# Side-chain preferences of a minibinder against a DUF493 domain-containing protein

The surface covered by the binder on the DUF493 domain-containing protein from Bacteroidota runs from a group of strands and their connecting loop, across the largely nonpolar C-terminal segment, to a patch formed by helices. A 93-residue minibinder meets it mainly through helices 4 and 5 and the loop preceding helix 4.

Target sequence: MSTEKDIQSFREKLEAVSEWPSLYMFKFIVEAEKQEEIKDIFENHEVIVKPSSKGKYVSLTIKMLASSAEQIIEKYLETNKVEGVIAL

Starting binder sequence: SSLDEAELYKAVDAAAAIPDEAERNRRLLEILEKIERDPRSFARIAEGKSGGLGAIGLARRMVEVYYKTPLFDKLVTQVLEAKRIYKAILAAQ

The two are predicted to dock like this:
Amino acid sequence: MSTEKDIQSFREKLEAVSEWPSLYMFKFIVEAEKQEEIKDIFENHEVIVKPSSKGKYVSLTIKMLASSAEQIIEKYLETNKVEGVIAL
Amino acid sequence: SSLDEAELYKAVDAAAAIPDEAERNRRLLEILEKIERDPRSFARIAEGKSGGLGAIGLARRMVEVYYKTPLFDKLVTQVLEAKRIYKAILAAQ
Repeated sequence: MSTEKDIQSFREKLEAVSEWPSLYMFKFIVEAEKQEEIKDIFENHEVIVKPSSKGKYVSLTIKMLASSAEQIIEKYLETNKVEGVIAL
Repeated sequence: SSLDEAELYKAVDAAAAIPDEAERNRRLLEILEKIERDPRSFARIAEGKSGGLGAIGLARRMVEVYYKTPLFDKLVTQVLEAKRIYKAILAAQ
């Protein structure tokens, strides 16, 4: 199953390069009106917002002190449910 | 395939280094037009390495280069289409 294999591959990459806890940086591009959906997923973290040149999109940057690869993967799975999100 | 990841990456970096804004944007537009002509090849390049968890490599570099240009909305449209196409490819297997 490709999705389960892809998650396992990503977990292995995170485990290979990280000592826990680790400061992980998320960056997303969403339509400006969708930014609150991402902010709700990261409600206890500072979210740095930077609008695109025409303001239709925003860049959201979050630094999270992650205790495990699973914590990082969970955030990606939650944010992937937001329509039109681009995770960087 | 007609699209090659290394060649696209090189083209984006070369365009980003052009000092003249009009020439830079013209070259950046040409890259997007090439992608538009082969969206399935781009989808595999942009989405295949991350399994849909995040844009890594070429797509991330393109976002960095295009973000402050008038072409960014077009890039976002193409990246979102690539994501949709890649999900359809996976569902068909």

All structures and binding effects described here are computed, and only experiments could confirm them. Each mutant is compared with the parent sequence, the best design up to that point, and all replacements are in the binder.

## Helices 4 and 5 against the target's strands and C-terminal segment

The mutant p.Phe72Tyr + p.Leu80Trp is predicted to destabilize the complex severely. In the parent's helix 5, Phe72 rests against target Ile29, Ser52 and Tyr57, and Leu80 against target Gly84 and Ile86. The mutant has no reliably modelled binding mode. Added polarity at one site or added bulk at the other could be responsible, but the pair does not distinguish them.

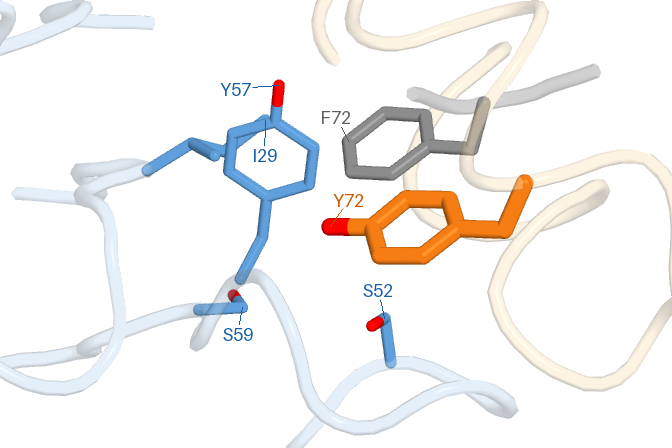
Binder p.Phe72Tyr, with the old side chain in gray, the new one in orange, and target Ile29, Ser52, Tyr57 and Ser59 in blue. Only one of the repeated predictions is pictured each time, with dashes for its possible hydrogen bonds; only those that persist from model to model count as bonds in the text.

With p.Tyr67Trp in helix 4, predicted binding is essentially unchanged. Binder Tyr67 touches target Ile29, Lys50, Pro51, Ser52 and Ser59, and hydrogen-bonds to the backbone of all but Ile29. Tryptophan keeps the packing and reaches target Val58 but forfeits those bonds, while binder Ala55 loses contact with target Ala87 and Leu88. Gains and losses may cancel, and the parent is retained.

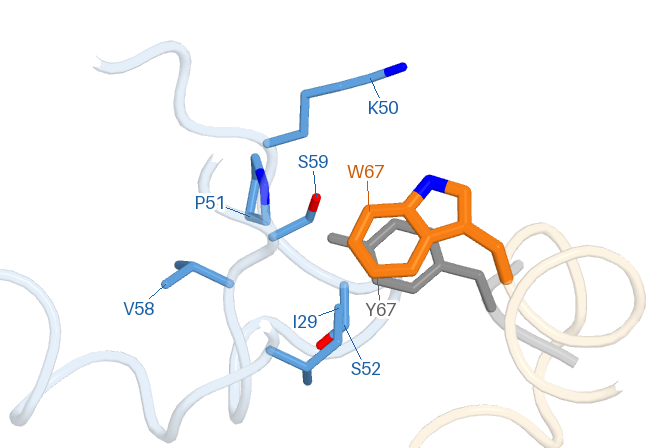
Binder p.Tyr67Trp among target Ile29, Lys50, Pro51, Ser52, Val58 and Ser59.

For p.Tyr67Ser + p.Val79Ala, the predicted effect is strongly negative. Serine removes the ring that lies against the target's strands, and alanine shortens a helix 5 side chain that touches target Ile86. The binder can no longer be placed with confidence, plausibly through loss of nonpolar surface, although neither replacement can be blamed individually.

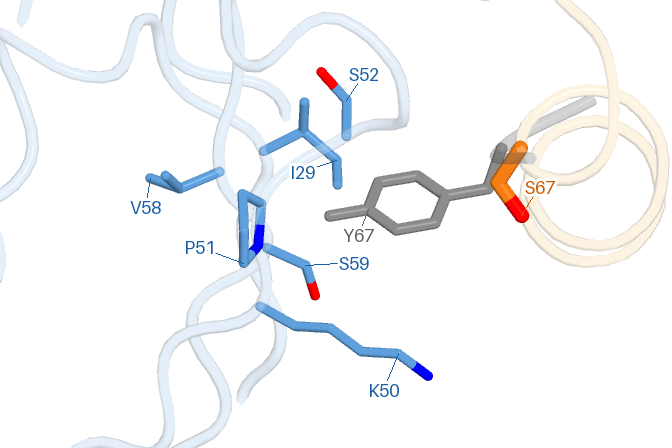
Binder p.Tyr67Ser laid onto the parent's pose, near target Ile29, Lys50, Pro51, Ser52 and Ser59.

The replacement p.Asp73Lys greatly reduces predicted binding. Binder Asp73 sits in the first turn of helix 5, against target Tyr57, and with lysine the model yields no dependable arrangement of the complex. A positive charge may be unwelcome both at the start of a helix and near the lysines of the target's loop.

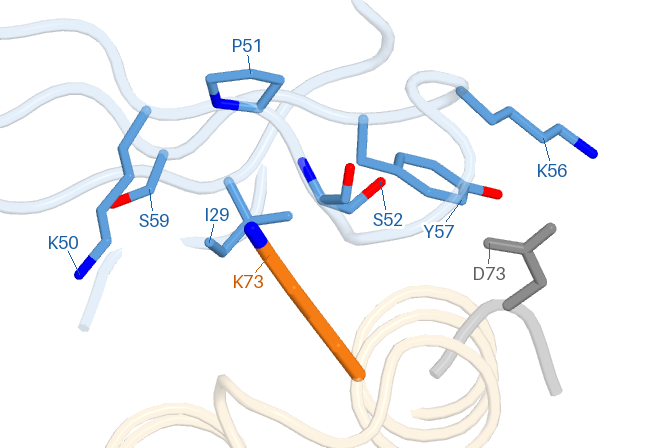
Binder p.Asp73Lys laid onto the parent's pose, with target Lys50, Ser52, Lys56 and Tyr57.

The replacement p.Tyr67Phe is predicted to stabilize the complex and enters the parent sequence. Tyrosine's hydrogen bonds disappear, but the ring keeps its packing partners and adds target Val58, and the residue's backbone bonds to that of target Ser53. The hydroxyl thus appears dispensable, perhaps because its bonds do not repay the cost of removing it from water.

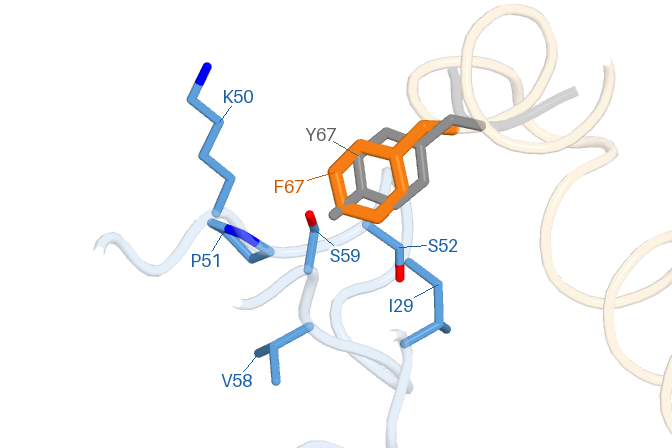
Binder p.Tyr67Phe beside target Ile29, Lys50, Pro51, Ser52, Val58 and Ser59.

With p.Leu80Gly, predicted binding falls sharply. Binder Leu80 covers target Gly84 and Ile86, whereas the glycine mutant has no well-defined position on the target. Glycine both removes a hydrophobic side chain and tends to loosen helices, so the damage may involve helix 5 itself as well as the contact.

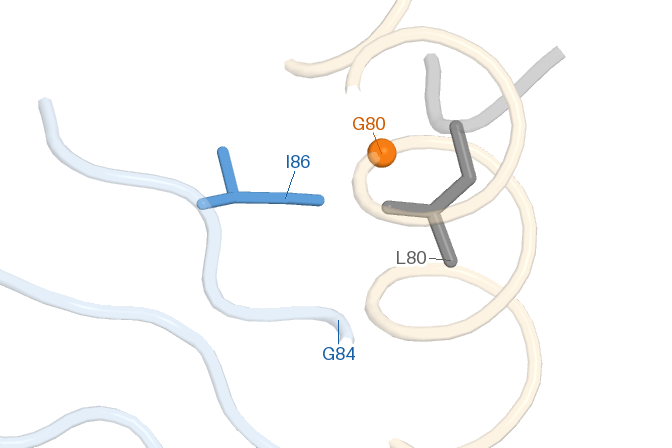
Binder p.Leu80Gly laid onto the parent's pose, opposite target Gly84 and Ile86.

## The interface rim and the aromatic contacts

The predicted effect of p.Ser41Lys + p.Gly51Lys is neutral, and the pair is not kept. Binder position 41, in helix 3, makes no persistent contact with either side chain. In the following loop, lysine loses the backbone hydrogen bond between binder Gly51 and target Ser2 and finds no lasting partner, which suggests that this bond contributes little.

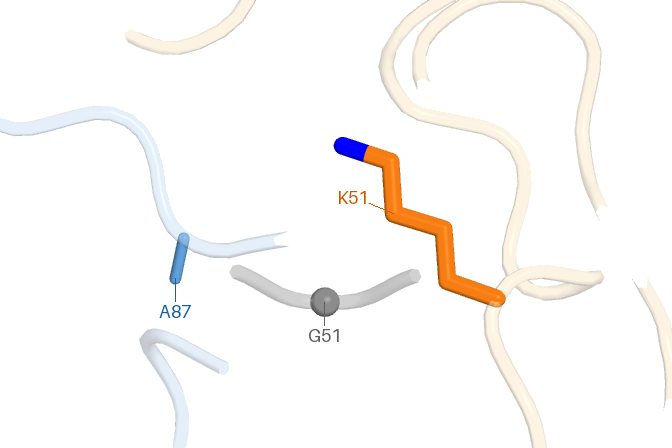
Binder p.Gly51Lys with target Ala87, the parent binder laid onto the mutant's pose.

On its own, p.Phe72Tyr is predicted to destabilize the complex greatly. The ring keeps target Ser52 but loses Ile29 and Tyr57, and binder Phe67 also parts from target Ile29. A new hydrogen bond from binder Lys83 to the backbone of target Val85 does not compensate. The hydroxyl probably fits poorly in this nonpolar cluster and disturbs both rings.

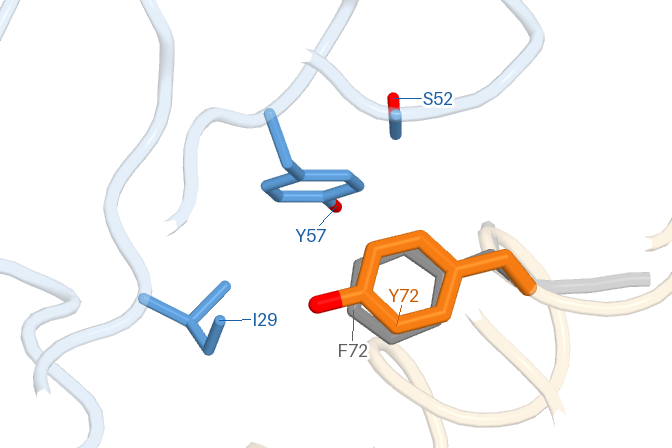
Binder p.Phe72Tyr facing target Ile29, Ser52 and Tyr57.

For p.Asp73Ile, predicted binding is much reduced. In the current parent, the aspartate touches target Lys56 as well as Tyr57, while the mutant's placement is too uncertain to assign contacts. Isoleucine adds no positive charge, so repulsion alone cannot explain this position's sensitivity. Its branched side chain may suit the first helical turn poorly.

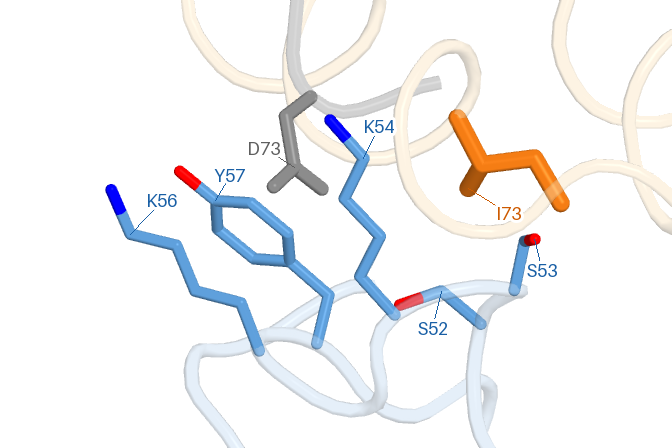
Binder p.Asp73Ile laid onto the parent's pose, near target Ser52, Ser53, Lys54, Lys56 and Tyr57.

The mutant p.Ala55Trp + p.Phe67Leu leaves predicted binding about the same and is not carried forward. In the binder's loop, Trp55 still touches target Leu88 but lacks alanine's backbone bond to Ala87. Binder Leu67 retains target Lys50, Ser52, Ser53 and Ser59 while losing Ile29, Pro51 and Val58. Binder Arg60 gains a hydrogen bond to the backbone of target Met25, so compensation may conceal a cost of the smaller leucine.

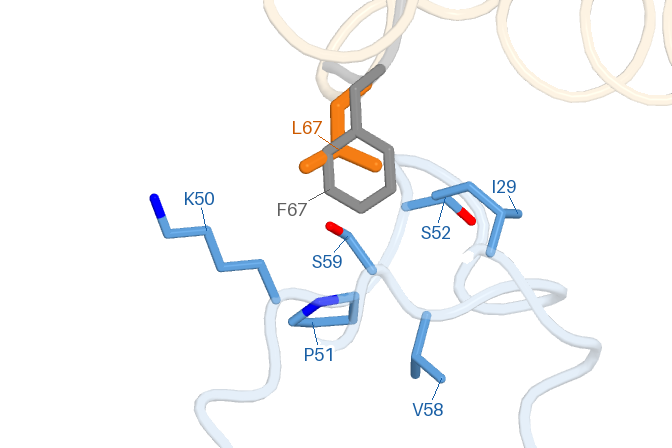
Binder p.Phe67Leu among target Ile29, Lys50, Pro51, Ser52, Val58 and Ser59.

## The loop before helix 4 and the face of helix 5

With p.Gly54Val + p.Val79Leu, predicted binding is improved, and both replacements join the parent sequence. Binder Gly54 only grazes target Ala87 and Leu88, whereas valine sits against both and reaches Phe10 and Tyr76 in the target's helices. Binder Leu79 keeps the contact with target Ile86. Elsewhere, binder Leu53 gains target Tyr76, binder Lys83 hydrogen-bonds to target Asn80 and the Val85 backbone, and binder Ala55 loses target Leu88. Filling nonpolar space beside the loop is a plausible explanation, but the contributions of the two replacements are not separated.

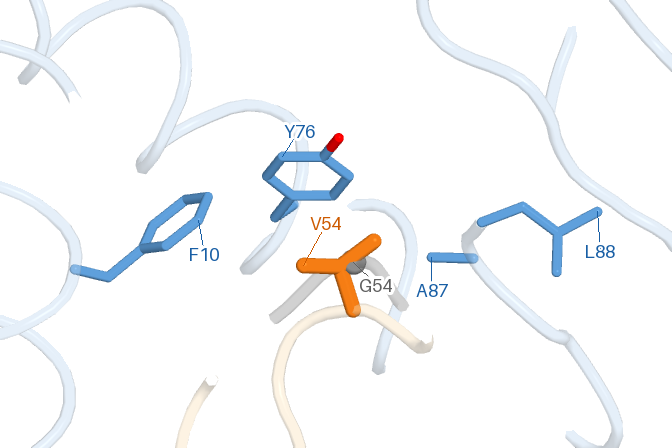
Binder p.Gly54Val with target Phe10, Tyr76, Ala87 and Leu88.

The replacement p.Asp73Pro has no appreciable predicted effect, so aspartate stays. Proline keeps target Tyr57 and gives up Lys56, indicating that a negative charge is not essential here. Aspartate and proline are both common in the first turn of a helix, and that shared preference may explain why proline is tolerated where lysine and isoleucine are not.

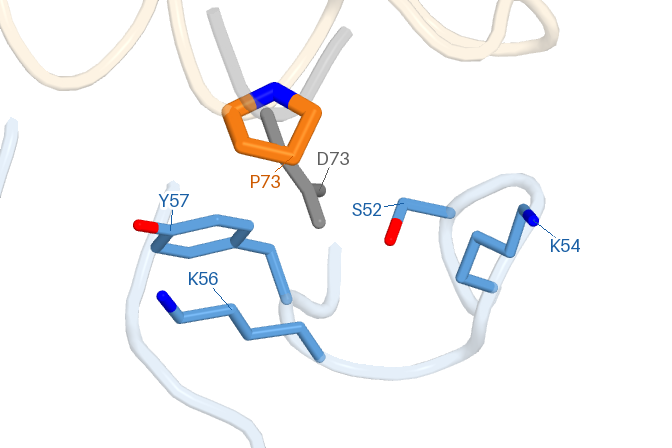
Binder p.Asp73Pro near target Ser52, Lys54, Lys56 and Tyr57.

At the same position, p.Asp73Gln is predicted to destabilize the complex severely. The parent's contacts with target Lys56 and Tyr57 give way to an uncertain binding mode. Polarity alone is evidently insufficient, which is consistent with a role for this residue in starting helix 5.

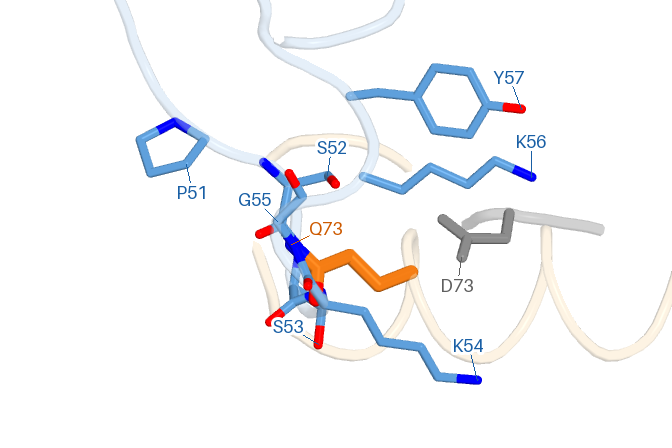
Binder p.Asp73Gln laid onto the parent's pose, alongside target Pro51 through Tyr57.

The predicted effect of p.Pro70Asn + p.Val76Ile is negative. Binder Pro70, in the loop before helix 5, brushes target Ser53 and Lys54, and asparagine keeps only the faint Lys54 contact. In the helix, binder Val76 touches target Tyr57, and isoleucine adds Ile29 and Ile86. These contacts do not readily explain the decline. A looser loop or crowding by isoleucine could each contribute.

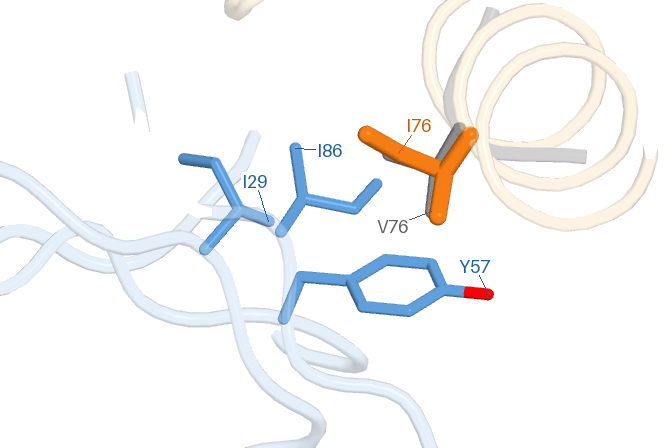
Binder p.Val76Ile against target Ile29, Tyr57 and Ile86.

## Helix 3 and the loops flanking helix 4

With p.Leu53Lys, predicted binding is about unchanged, and leucine is retained. Binder Leu53 lies against target Tyr76 and Leu77, whereas lysine merely skims Phe10 and Tyr76. Binder Val54 also loses target Phe10 and Tyr76, and binder Ala55 its backbone bond to target Ala87. The contacts do not explain why these losses cost so little, a reason for caution in crediting Val54 with the earlier gain.

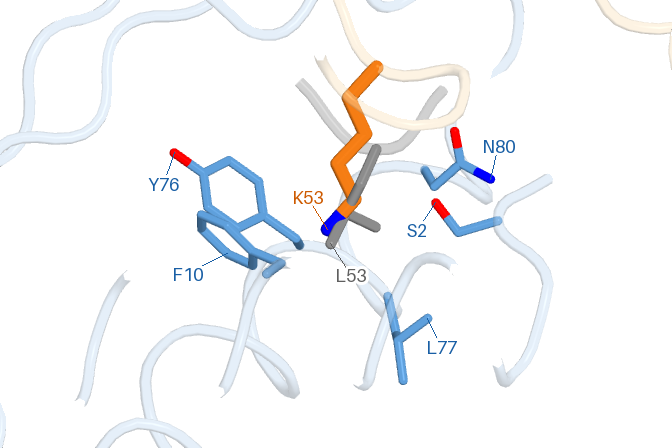
Binder p.Leu53Lys near target Phe10, Tyr76, Leu77 and Asn80.

The replacement p.Lys68Thr is predicted neither to stabilize nor to destabilize the complex, and is not adopted. From the loop after helix 4, lysine makes glancing contact with target Pro51 and Ser53, and threonine with Ser53 alone. Such a marginal position probably has little to lose.

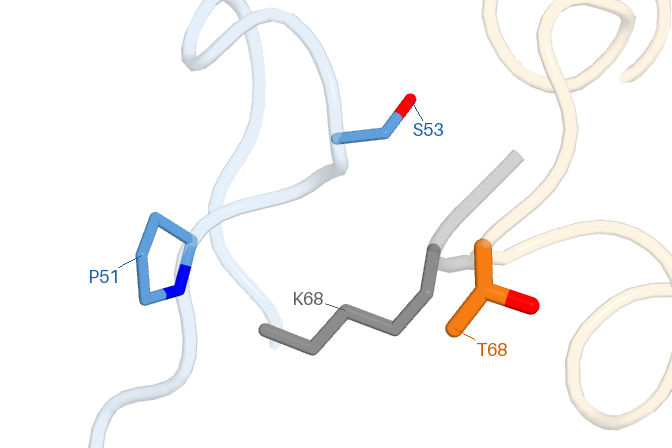
Binder p.Lys68Thr beside target Pro51 and Ser53.

For p.Glu47Trp in helix 3, the predicted effect is positive, and the mutant becomes the parent sequence. Glutamate has no sustained contact with the target, while tryptophan reaches target Ile86. Covering this hydrophobic residue with a broad indole ring seems to outweigh two losses: the contact of binder Val54 with target Ala87, and the hydrogen bond from binder Arg60 to the backbone of target Leu88.

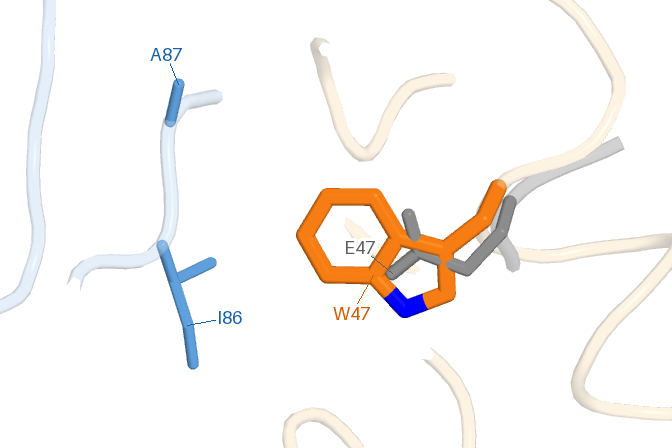
Binder p.Glu47Trp with target Ile86 and Ala87.

In this new parent, p.Asp73Pro leaves predicted binding much as it was and is not kept. Proline again holds target Tyr57 without Lys56. Hydrogen bonds appear between the backbone of binder Lys49 and target Lys13, and between binder Arg60 and the backbone of target Leu88, but bring no evident net benefit.

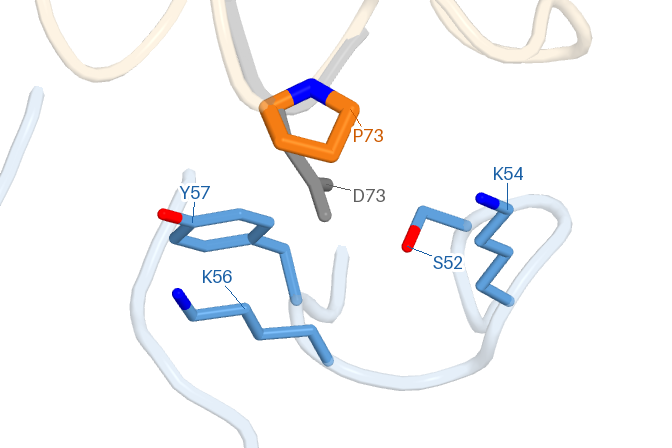
Binder p.Asp73Pro opposite target Ser52, Lys54, Lys56 and Tyr57.

The loop replacement p.Gly52Phe has a neutral predicted effect, and glycine remains. Binder Gly52 has no regular partner, whereas phenylalanine meets target Ile7, Phe10, Tyr76 and Leu77. The contacts alone would suggest a gain, but the loop may pay for them by losing glycine's backbone freedom.

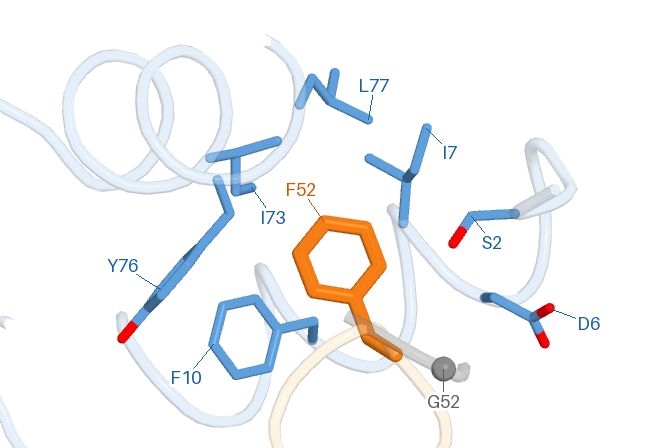
Binder p.Gly52Phe among target Ile7, Phe10, Tyr76 and Leu77.

## The interface as a whole

The best design in the series carries p.Glu47Trp + p.Gly54Val + p.Tyr67Phe + p.Val79Leu. Its predicted binding is greatly improved over the start, and its interface is modelled with confidence.

Final binder sequence: SSLDEAELYKAVDAAAAIPDEAERNRRLLEILEKIERDPRSFARIAWGKSGGLVAIGLARRMVEVYFKTPLFDKLVTQLLEAKRIYKAILAAQ

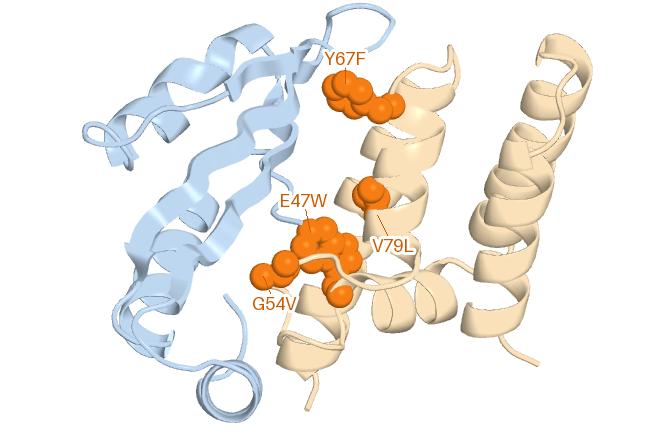
The whole final complex, with the target in pale blue, the binder in pale orange, and side chains that differ from the start as orange spheres.

The predictions favor a binder that covers target Ile29 and Ile86 with nonpolar side chains. Around Ile29, this means phenylalanine at binder positions 67 and 72, supported by Val63, with Val76 against neighboring target Tyr57. Around Ile86, it means binder Trp47 and Leu80, together with Leu79, which is favored jointly with Val54 in the loop. Hydrogen bonds accompany this packing, from the backbone of binder Ala55 to target Ala87 and from binder Lys83 to target Asn80 and Val85. Binder position 73 is best served by aspartate or proline, probably because they suit the start of a helix.

The predictions disfavor tyrosine in place of either interface phenylalanine, especially at binder position 72, as well as glycine at 80 and lysine, isoleucine or glutamine at 73. They also argue against shrinking positions 67 and 79 together, or pairing Asn70 with Ile76. Binder positions 41, 51, 52, 53 and 68 tolerate the replacements examined, but offer no predicted gain from them, even where new contacts form.